Substitutions in a minibinder against the hydrogenase chaperone HybE

The starting design was an 81-residue helical minibinder that lay against the [NiFe]-hydrogenase assembly chaperone HybE from Azospirillum, using its second and third helices and the loop between them. All structures and outcomes here are computed predictions, and none has been tested experimentally.

Target sequence: MTGGLDGRVAALVAEYRRIAATDMVGVPICNPALAVEAVGFRPFGPGWLGAVVTPWFLNAVLIPADPARWALRLDGDREVVPLPAGDHAFTAARLDGLGTLLVIPLVSAMNVFTSHAEAVAAAGFAVDRLMTAPEPATNAPPPARAETVSRRALFGRGPR

Starting binder sequence: REDAEERFARAIERNRPKLSPSDVRRLREAFREFFAYFAKNDGSPPFPTDFGNLFDDFLDFFQLFIEFIKYRRRRARRRRR

Here is the predicted structure of the unmutated complex.
Amino acid sequence: MTGGLDGRVAALVAEYRRIAATDMVGVPICNPALAVEAVGFRPFGPGWLGAVVTPWFLNAVLIPADPARWALRLDGDREVVPLPAGDHAFTAARLDGLGTLLVIPLVSAMNVFTSHAEAVAAAGFAVDRLMTAPEPATNAPPPARAETVSRRALFGRGPR
Amino acid sequence: REDAEERFARAIERNRPKLSPSDVRRLREAFREFFAYFAKNDGSPPFPTDFGNLFDDFLDFFQLFIEFIKYRRRRARRRRR
């Protein structure tokens, strides 16, 4: 049985390393400069929020302290989580030995990174941004409580 | 797919003053390869699908990268002082 955060993160990394060595071998969109690494996990709400870098994605991940917390969620179900940066819609992902986690895909074209260190820095930046309340100098109203916040909501609207 | 490429090109041009020529090349190369891969594979990846709404997530990814580049520039300036 995996204990606290370190055991849960190690199992998550091990599963993605297994996938990298099996299903993803020879896949052209995998960036060969990158490895699997967990980045910036910190306490948040029902567990811990952080990111995982792989050669083919960078995702934010919410790991529940109670592995059974989302046991009734189906793979792919959406769950709105009120982060400091605003409400965000997560997707439920079931992983063997970890139960159900919540994830947000952040980067899918990983060949934009020229080094593993750059990808890790971007991952840390992304988690920090999700965990930081918006600057109070803006006049933008907060999202409505019932409104689902998509991955696009991390993406501020530019002037149009 | 044409819509995604057009939106990418517009996003690059809107953000041109914030991007180095190297940043632009990296973005263009990564997205060209990404879209070519999925066009070649009929949009069906040969691996576990963490890529649900790939085209819908396109602008979110671009904006995150822009904000990351801006963050790196601010840190570099502070370290010089």

On the binder's second helix, R26 formed a salt bridge with target E118, hydrogen-bonded to the backbone of V112 and touched T114. Binder L27, A30, F31 and F34 covered the target stretch from S108 to V112, while Y37, F38 and the loop residue F47 gathered around target I29. On the third helix, binder L64, E67, F68 and Y71 met target F125, and D56 and D57 paired with target R152 and R151. Each variant was made from the baseline, meaning the best design up to that point, and compared with it. Substitutions always refer to binder residues.

D60->E left predicted affinity about the same, and the baseline was kept. Neither acid made a steady target contact from this position on the third helix, so the extra methylene had no evident partner. The pose shifted, and binder F31 lost contact with target A109.

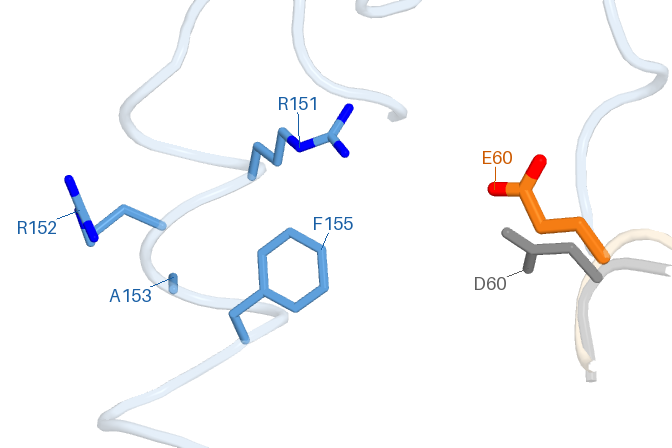
D60->E near target R151, R152, A153 and F155, with the old side chain in gray, the new one in orange and target residues in blue. Dashes in these pictures mark polar contacts in a single prediction; the text goes by what most predictions agree on, which may be fewer bonds.

R26->Q together with D57->G was predicted to bind worse and was dropped. The variant had no reliable placement on the target. Glutamine lacks the charge that R26 used to pair with target E118, while glycine removes the acid that paired with target R151 and also tends to loosen a helix. Either change could have been responsible.

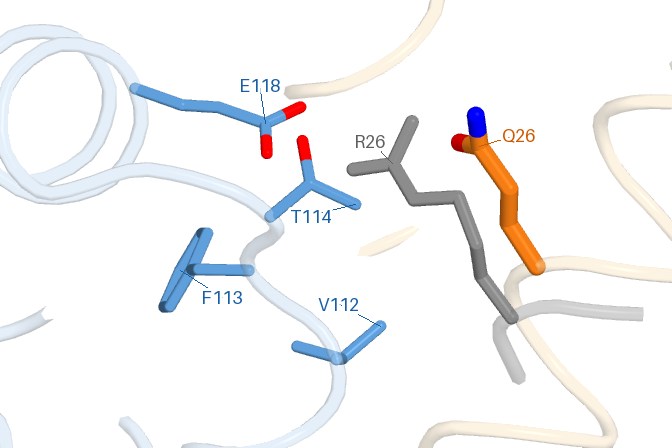
R26->Q, with the variant laid onto the earlier design's pose, beside target V112, F113, T114 and E118.

E67->D made no appreciable difference to predicted affinity. The shorter acid on the third helix still rested against target F125 and added a salt bridge with R129. Exposed ion pairs compete with water and often contribute little, which may explain the flat result. The baseline retained E67.

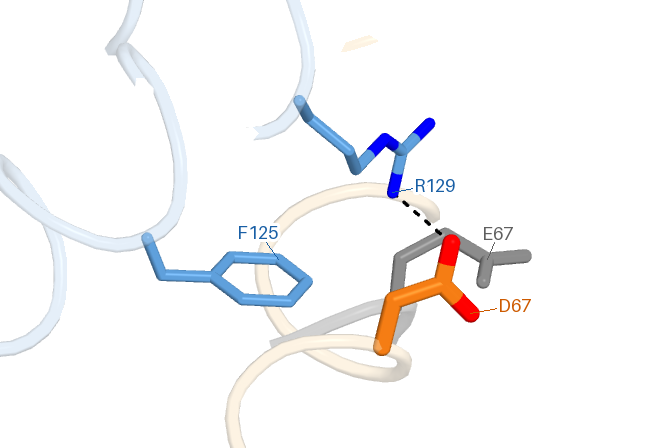
E67->D beside target F125 and R129.

Y37->F with F47->W was predicted to bind about as well as the baseline and was not adopted. F37 covered target V27, P28 and I29 as the tyrosine had, suggesting that the hydroxyl was dispensable. In the loop, W47 kept target M24 and I29 and also reached W56. The pose moved, with binder F62 replacing F31 against target A109 and binder A30 leaving N111, so gains and losses may have cancelled.

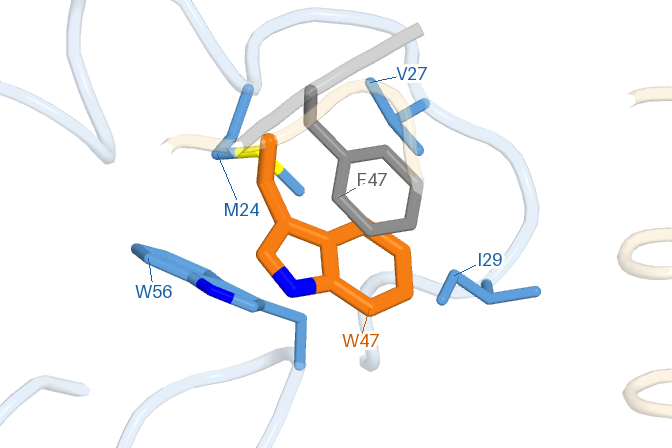
F47->W among target M24, V27, I29 and W56.

F38->P lowered predicted affinity and was discarded. The phenylalanine had leaned on target I29 from the second helix, and with proline the complex could not be modelled confidently. Proline offers less nonpolar surface and cannot donate a backbone hydrogen bond, so it may have cost both the contact and the local helix shape.

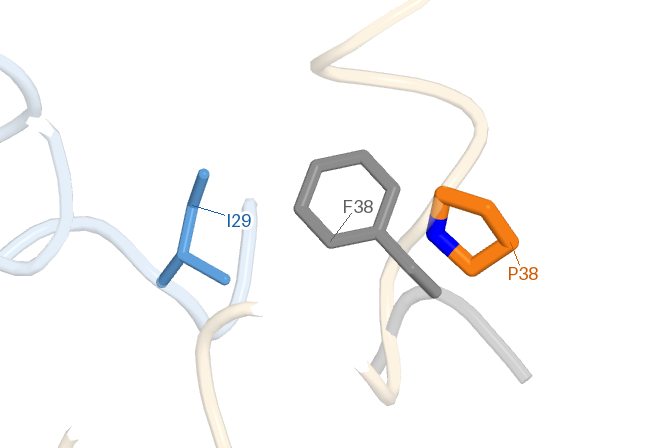
F38->P next to target I29.

F47->L combined with E67->D left predicted binding essentially unchanged, so the baseline stood. In a shifted pose, L47 made no steady contact where the phenylalanine had touched target M24 and I29. D67 lay against target F125 and R129, again forming a salt bridge with the arginine. As E67->D alone had been neutral, the ring at position 47 appeared replaceable in this design.

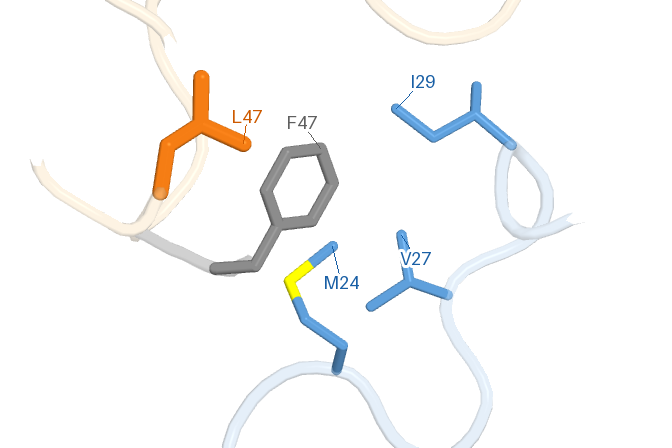
F47->L near target M24, V27 and I29.

F68->P was predicted to weaken binding and was set aside. F68 had spread its ring across E118, A121, A122 and F125 on a target helix, where the small alanines leave room for a bulky partner. No dependable pose emerged for the variant. Losing that ring, distorting the binder's third helix, or both could account for this.

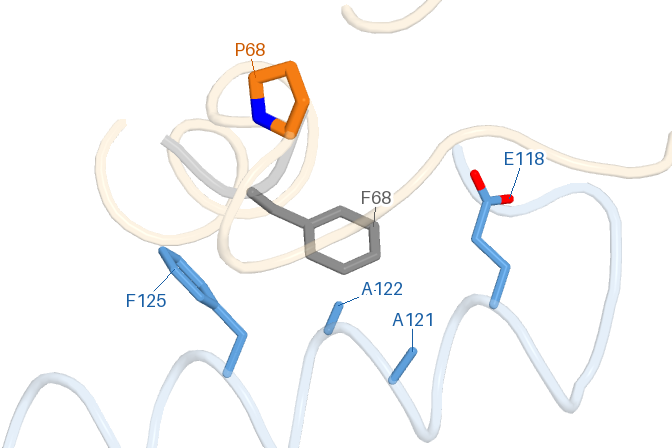
F68->P, with the variant laid onto the earlier design's pose, against target E118, A121, A122 and F125.

Q63->P raised predicted affinity and became the baseline. Neither residue at this third-helix position touched the target steadily, but the binder settled differently. Binder L54 and D57 came onto target P105 and binder F58 onto V107, while binder F38 left I29 and F61 left V107. The benefit was presumably indirect, perhaps from a bend in the helix that brought its early turns against the target strand carrying P105.

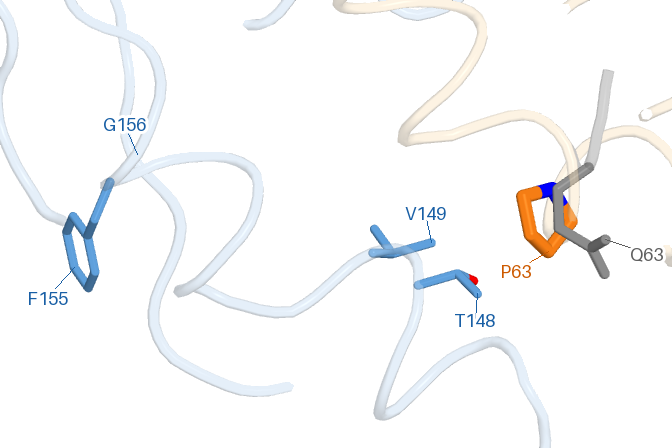
Q63->P with target T148, V149, F155 and G156.

N53->Q was predicted to strengthen binding and was carried forward alongside P63. The asparagine, early in the third helix, had only grazed G158, P159 and R160 at the target's C-terminus. Glutamine instead lay against R78 on a target strand. Its extra reach may have given it a firmer partner than the chain end, although binder L54 lost target S108 and binder F58 lost V107.

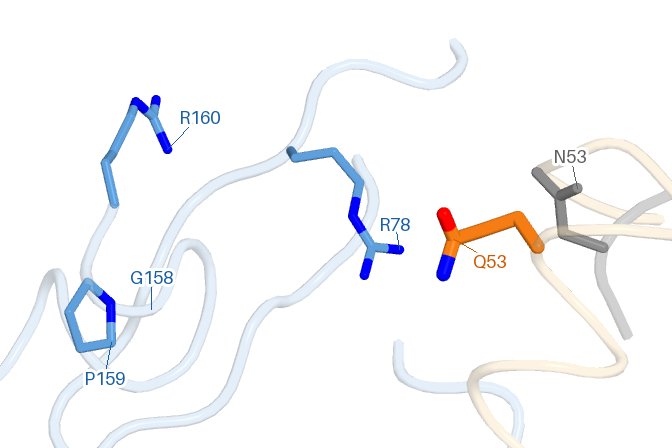
N53->Q with target R78, G158, P159 and R160.

With F58->Q, predicted affinity was far lower, and the baseline kept its phenylalanine. F58 had only brushed target L106, yet the variant could not be placed with confidence. So light a contact hardly explains so large a loss. The ring may have supported the binder's own nonpolar packing, which a polar amide would do poorly.

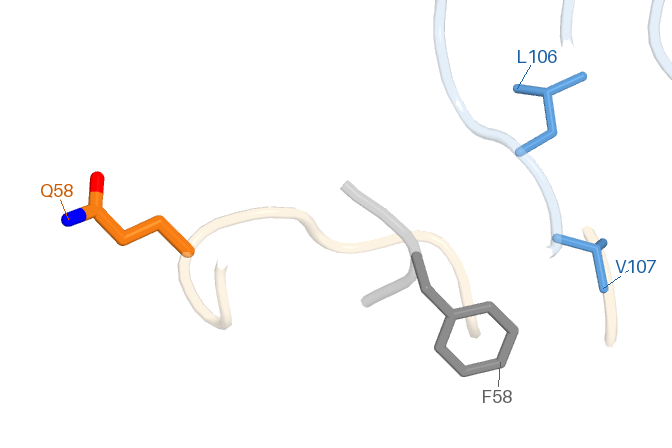
F58->Q, with the variant laid onto the earlier design's pose, near target L106 and V107.

R26->Y with P46->E was predicted to bind much worse and was rejected. The resulting pose was too uncertain to assign contacts. Tyrosine could not reproduce the arginine's salt bridge with target E118, and glutamate put a charge where the loop proline had nestled against target M24 and W56. Both variants lacking R26 had fared poorly, but each carried a second substitution, leaving the arginine's own share unresolved.

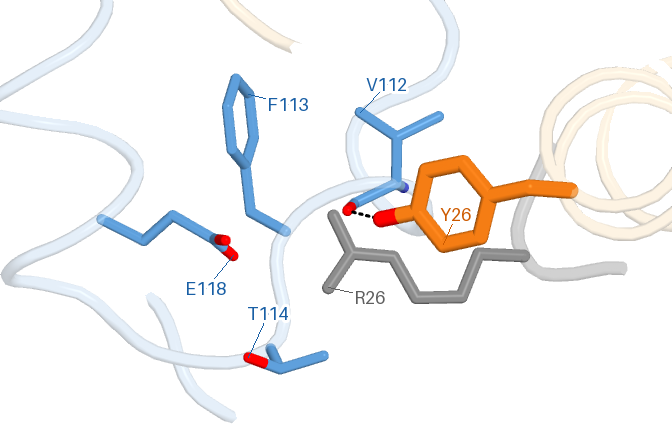
R26->Y beside target V112, F113, T114 and E118.

F47->K sharply lowered predicted affinity and was not kept. In this baseline the phenylalanine sat against target I29 and W56, whereas lysine found no steady partner. The pose changed: binder R26 lost target T114 and binder P48 lost V103, though F58 regained V107. Leucine had also lost contact here without a penalty, albeit in an earlier design, so the likelier problem was a charge beside a nonpolar patch.

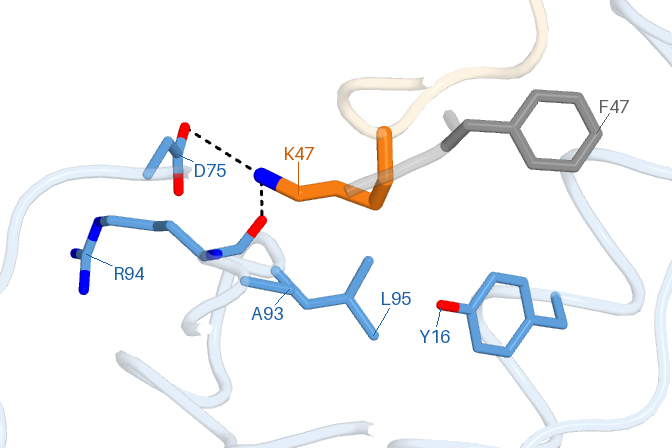
F47->K, with the old binder laid onto the new pose, shown with target Y16, D75, A93, R94 and L95.

Y37->W plus R72->Y was inferior by the score, leaving the baseline in place. W37 covered the same target V27, P28 and I29 as before. On the third helix, Y72 pressed against target E118 and A121, which the arginine had scarcely reached, and binder F34 gained target I29. These added contacts do not explain the decline. Tryptophan may have fitted awkwardly, or the positive charge near E118 may have been missed.

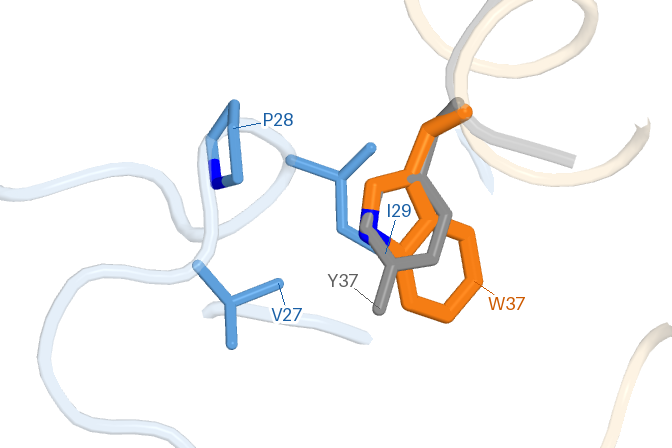
Y37->W over target V27, P28 and I29.

F47->R was predicted to weaken binding greatly and was also dropped. Arginine gave up the contacts with target I29 and W56 and made no steady ones of its own. As the pose shifted, binder P48 left target V103, and binder F58 and F65 reached V107. The resemblance to the lysine result supported the inference that this loop position tolerates positive charge poorly.

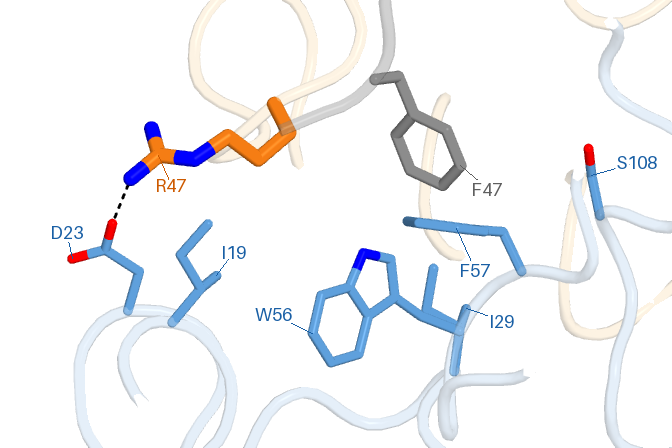
F47->R with target I19, D23, I29, W56, F57 and S108.

F47->I with F61->Y gave higher predicted affinity, and both entered the baseline. I47 lay against target M24 and I29, trading away W56. With the altered pose, binder P46 gained target D23 and V27, while P48 lost V103. On the third helix, Y61 kept the phenylalanine's contacts with target H88, I104 and L106, lost L130, and added a hydrogen bond to H88. Tyrosine plausibly suits a nonpolar site with a histidine at its edge, and isoleucine keeps the loop nonpolar, but their contributions could not be separated.

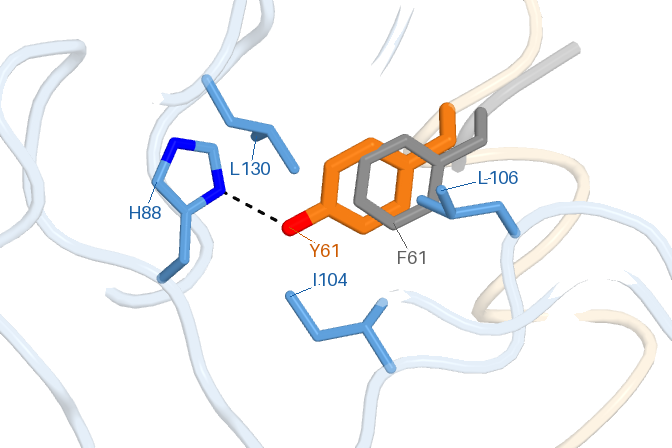
F61->Y among target H88, I104, L106 and L130.

F51->V with Y61->F was predicted to bind far worse, and neither was retained. Restoring F61 removed the hydrogen bond to target H88 and brought back the contact with L130. The pose shifted, and binder F58 touched target V107. Neither residue at position 51 contacted the target steadily, though the smaller valine could have disturbed packing within the binder. The result was consistent with a useful Y61 hydroxyl but did not isolate it.

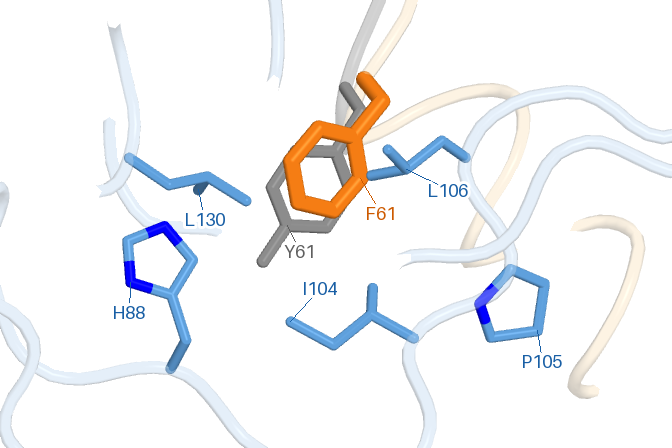
Y61->F among target H88, I104, P105, L106 and L130.

The best design overall carried F47->I, N53->Q, F61->Y and Q63->P. Its predicted affinity was far higher than that of the starting design, and its interface was modelled with confidence.

Final binder sequence: REDAEERFARAIERNRPKLSPSDVRRLREAFREFFAYFAKNDGSPPIPTDFGQLFDDFLDYFPLFIEFIKYRRRRARRRRR

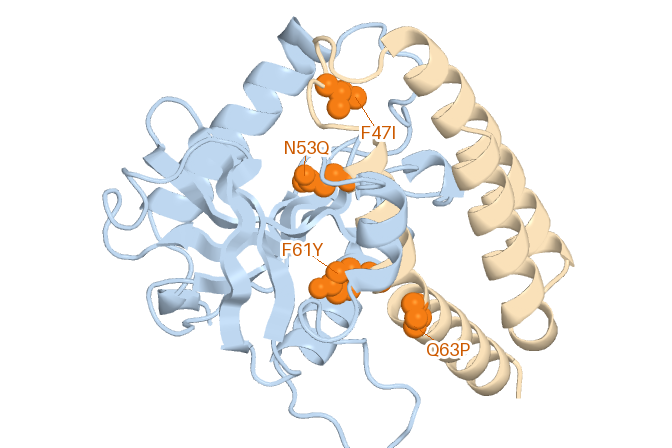
The whole final complex, with the target in pale blue, the binder in pale orange and side chains that differ from the start as orange spheres.

The predictions favored broad nonpolar coverage of HybE with polar partners around its edges. Target M24, V27, P28 and I29 were covered by binder Y37, F38, P46 and I47, and position 47 accepted several nonpolar side chains. Binder L27, A30, F31, F34 and F65 covered the stretch from target S108 to F113. The target helix bearing F125 took binder L64, Y71 and the large ring of F68, while the site formed by target H88, I104 and L106 took Y61, an aromatic able to hydrogen-bond.

Around the final interface, binder R26 and R72 paired with target E118, binder D57 with target R78 and binder E67 with target R129, while binder E33 and Q53 hydrogen-bonded to target N111 and T91. Many of these contacts were never tested singly. The predictions favored glutamine over asparagine at 53, proline over glutamine at 63, and keeping F58 despite its slight target contact. They argued against lysine or arginine at 47, proline at 38 or 68 and glutamine at 58, and, less certainly because the changes came in pairs, against giving up R26 or Y61.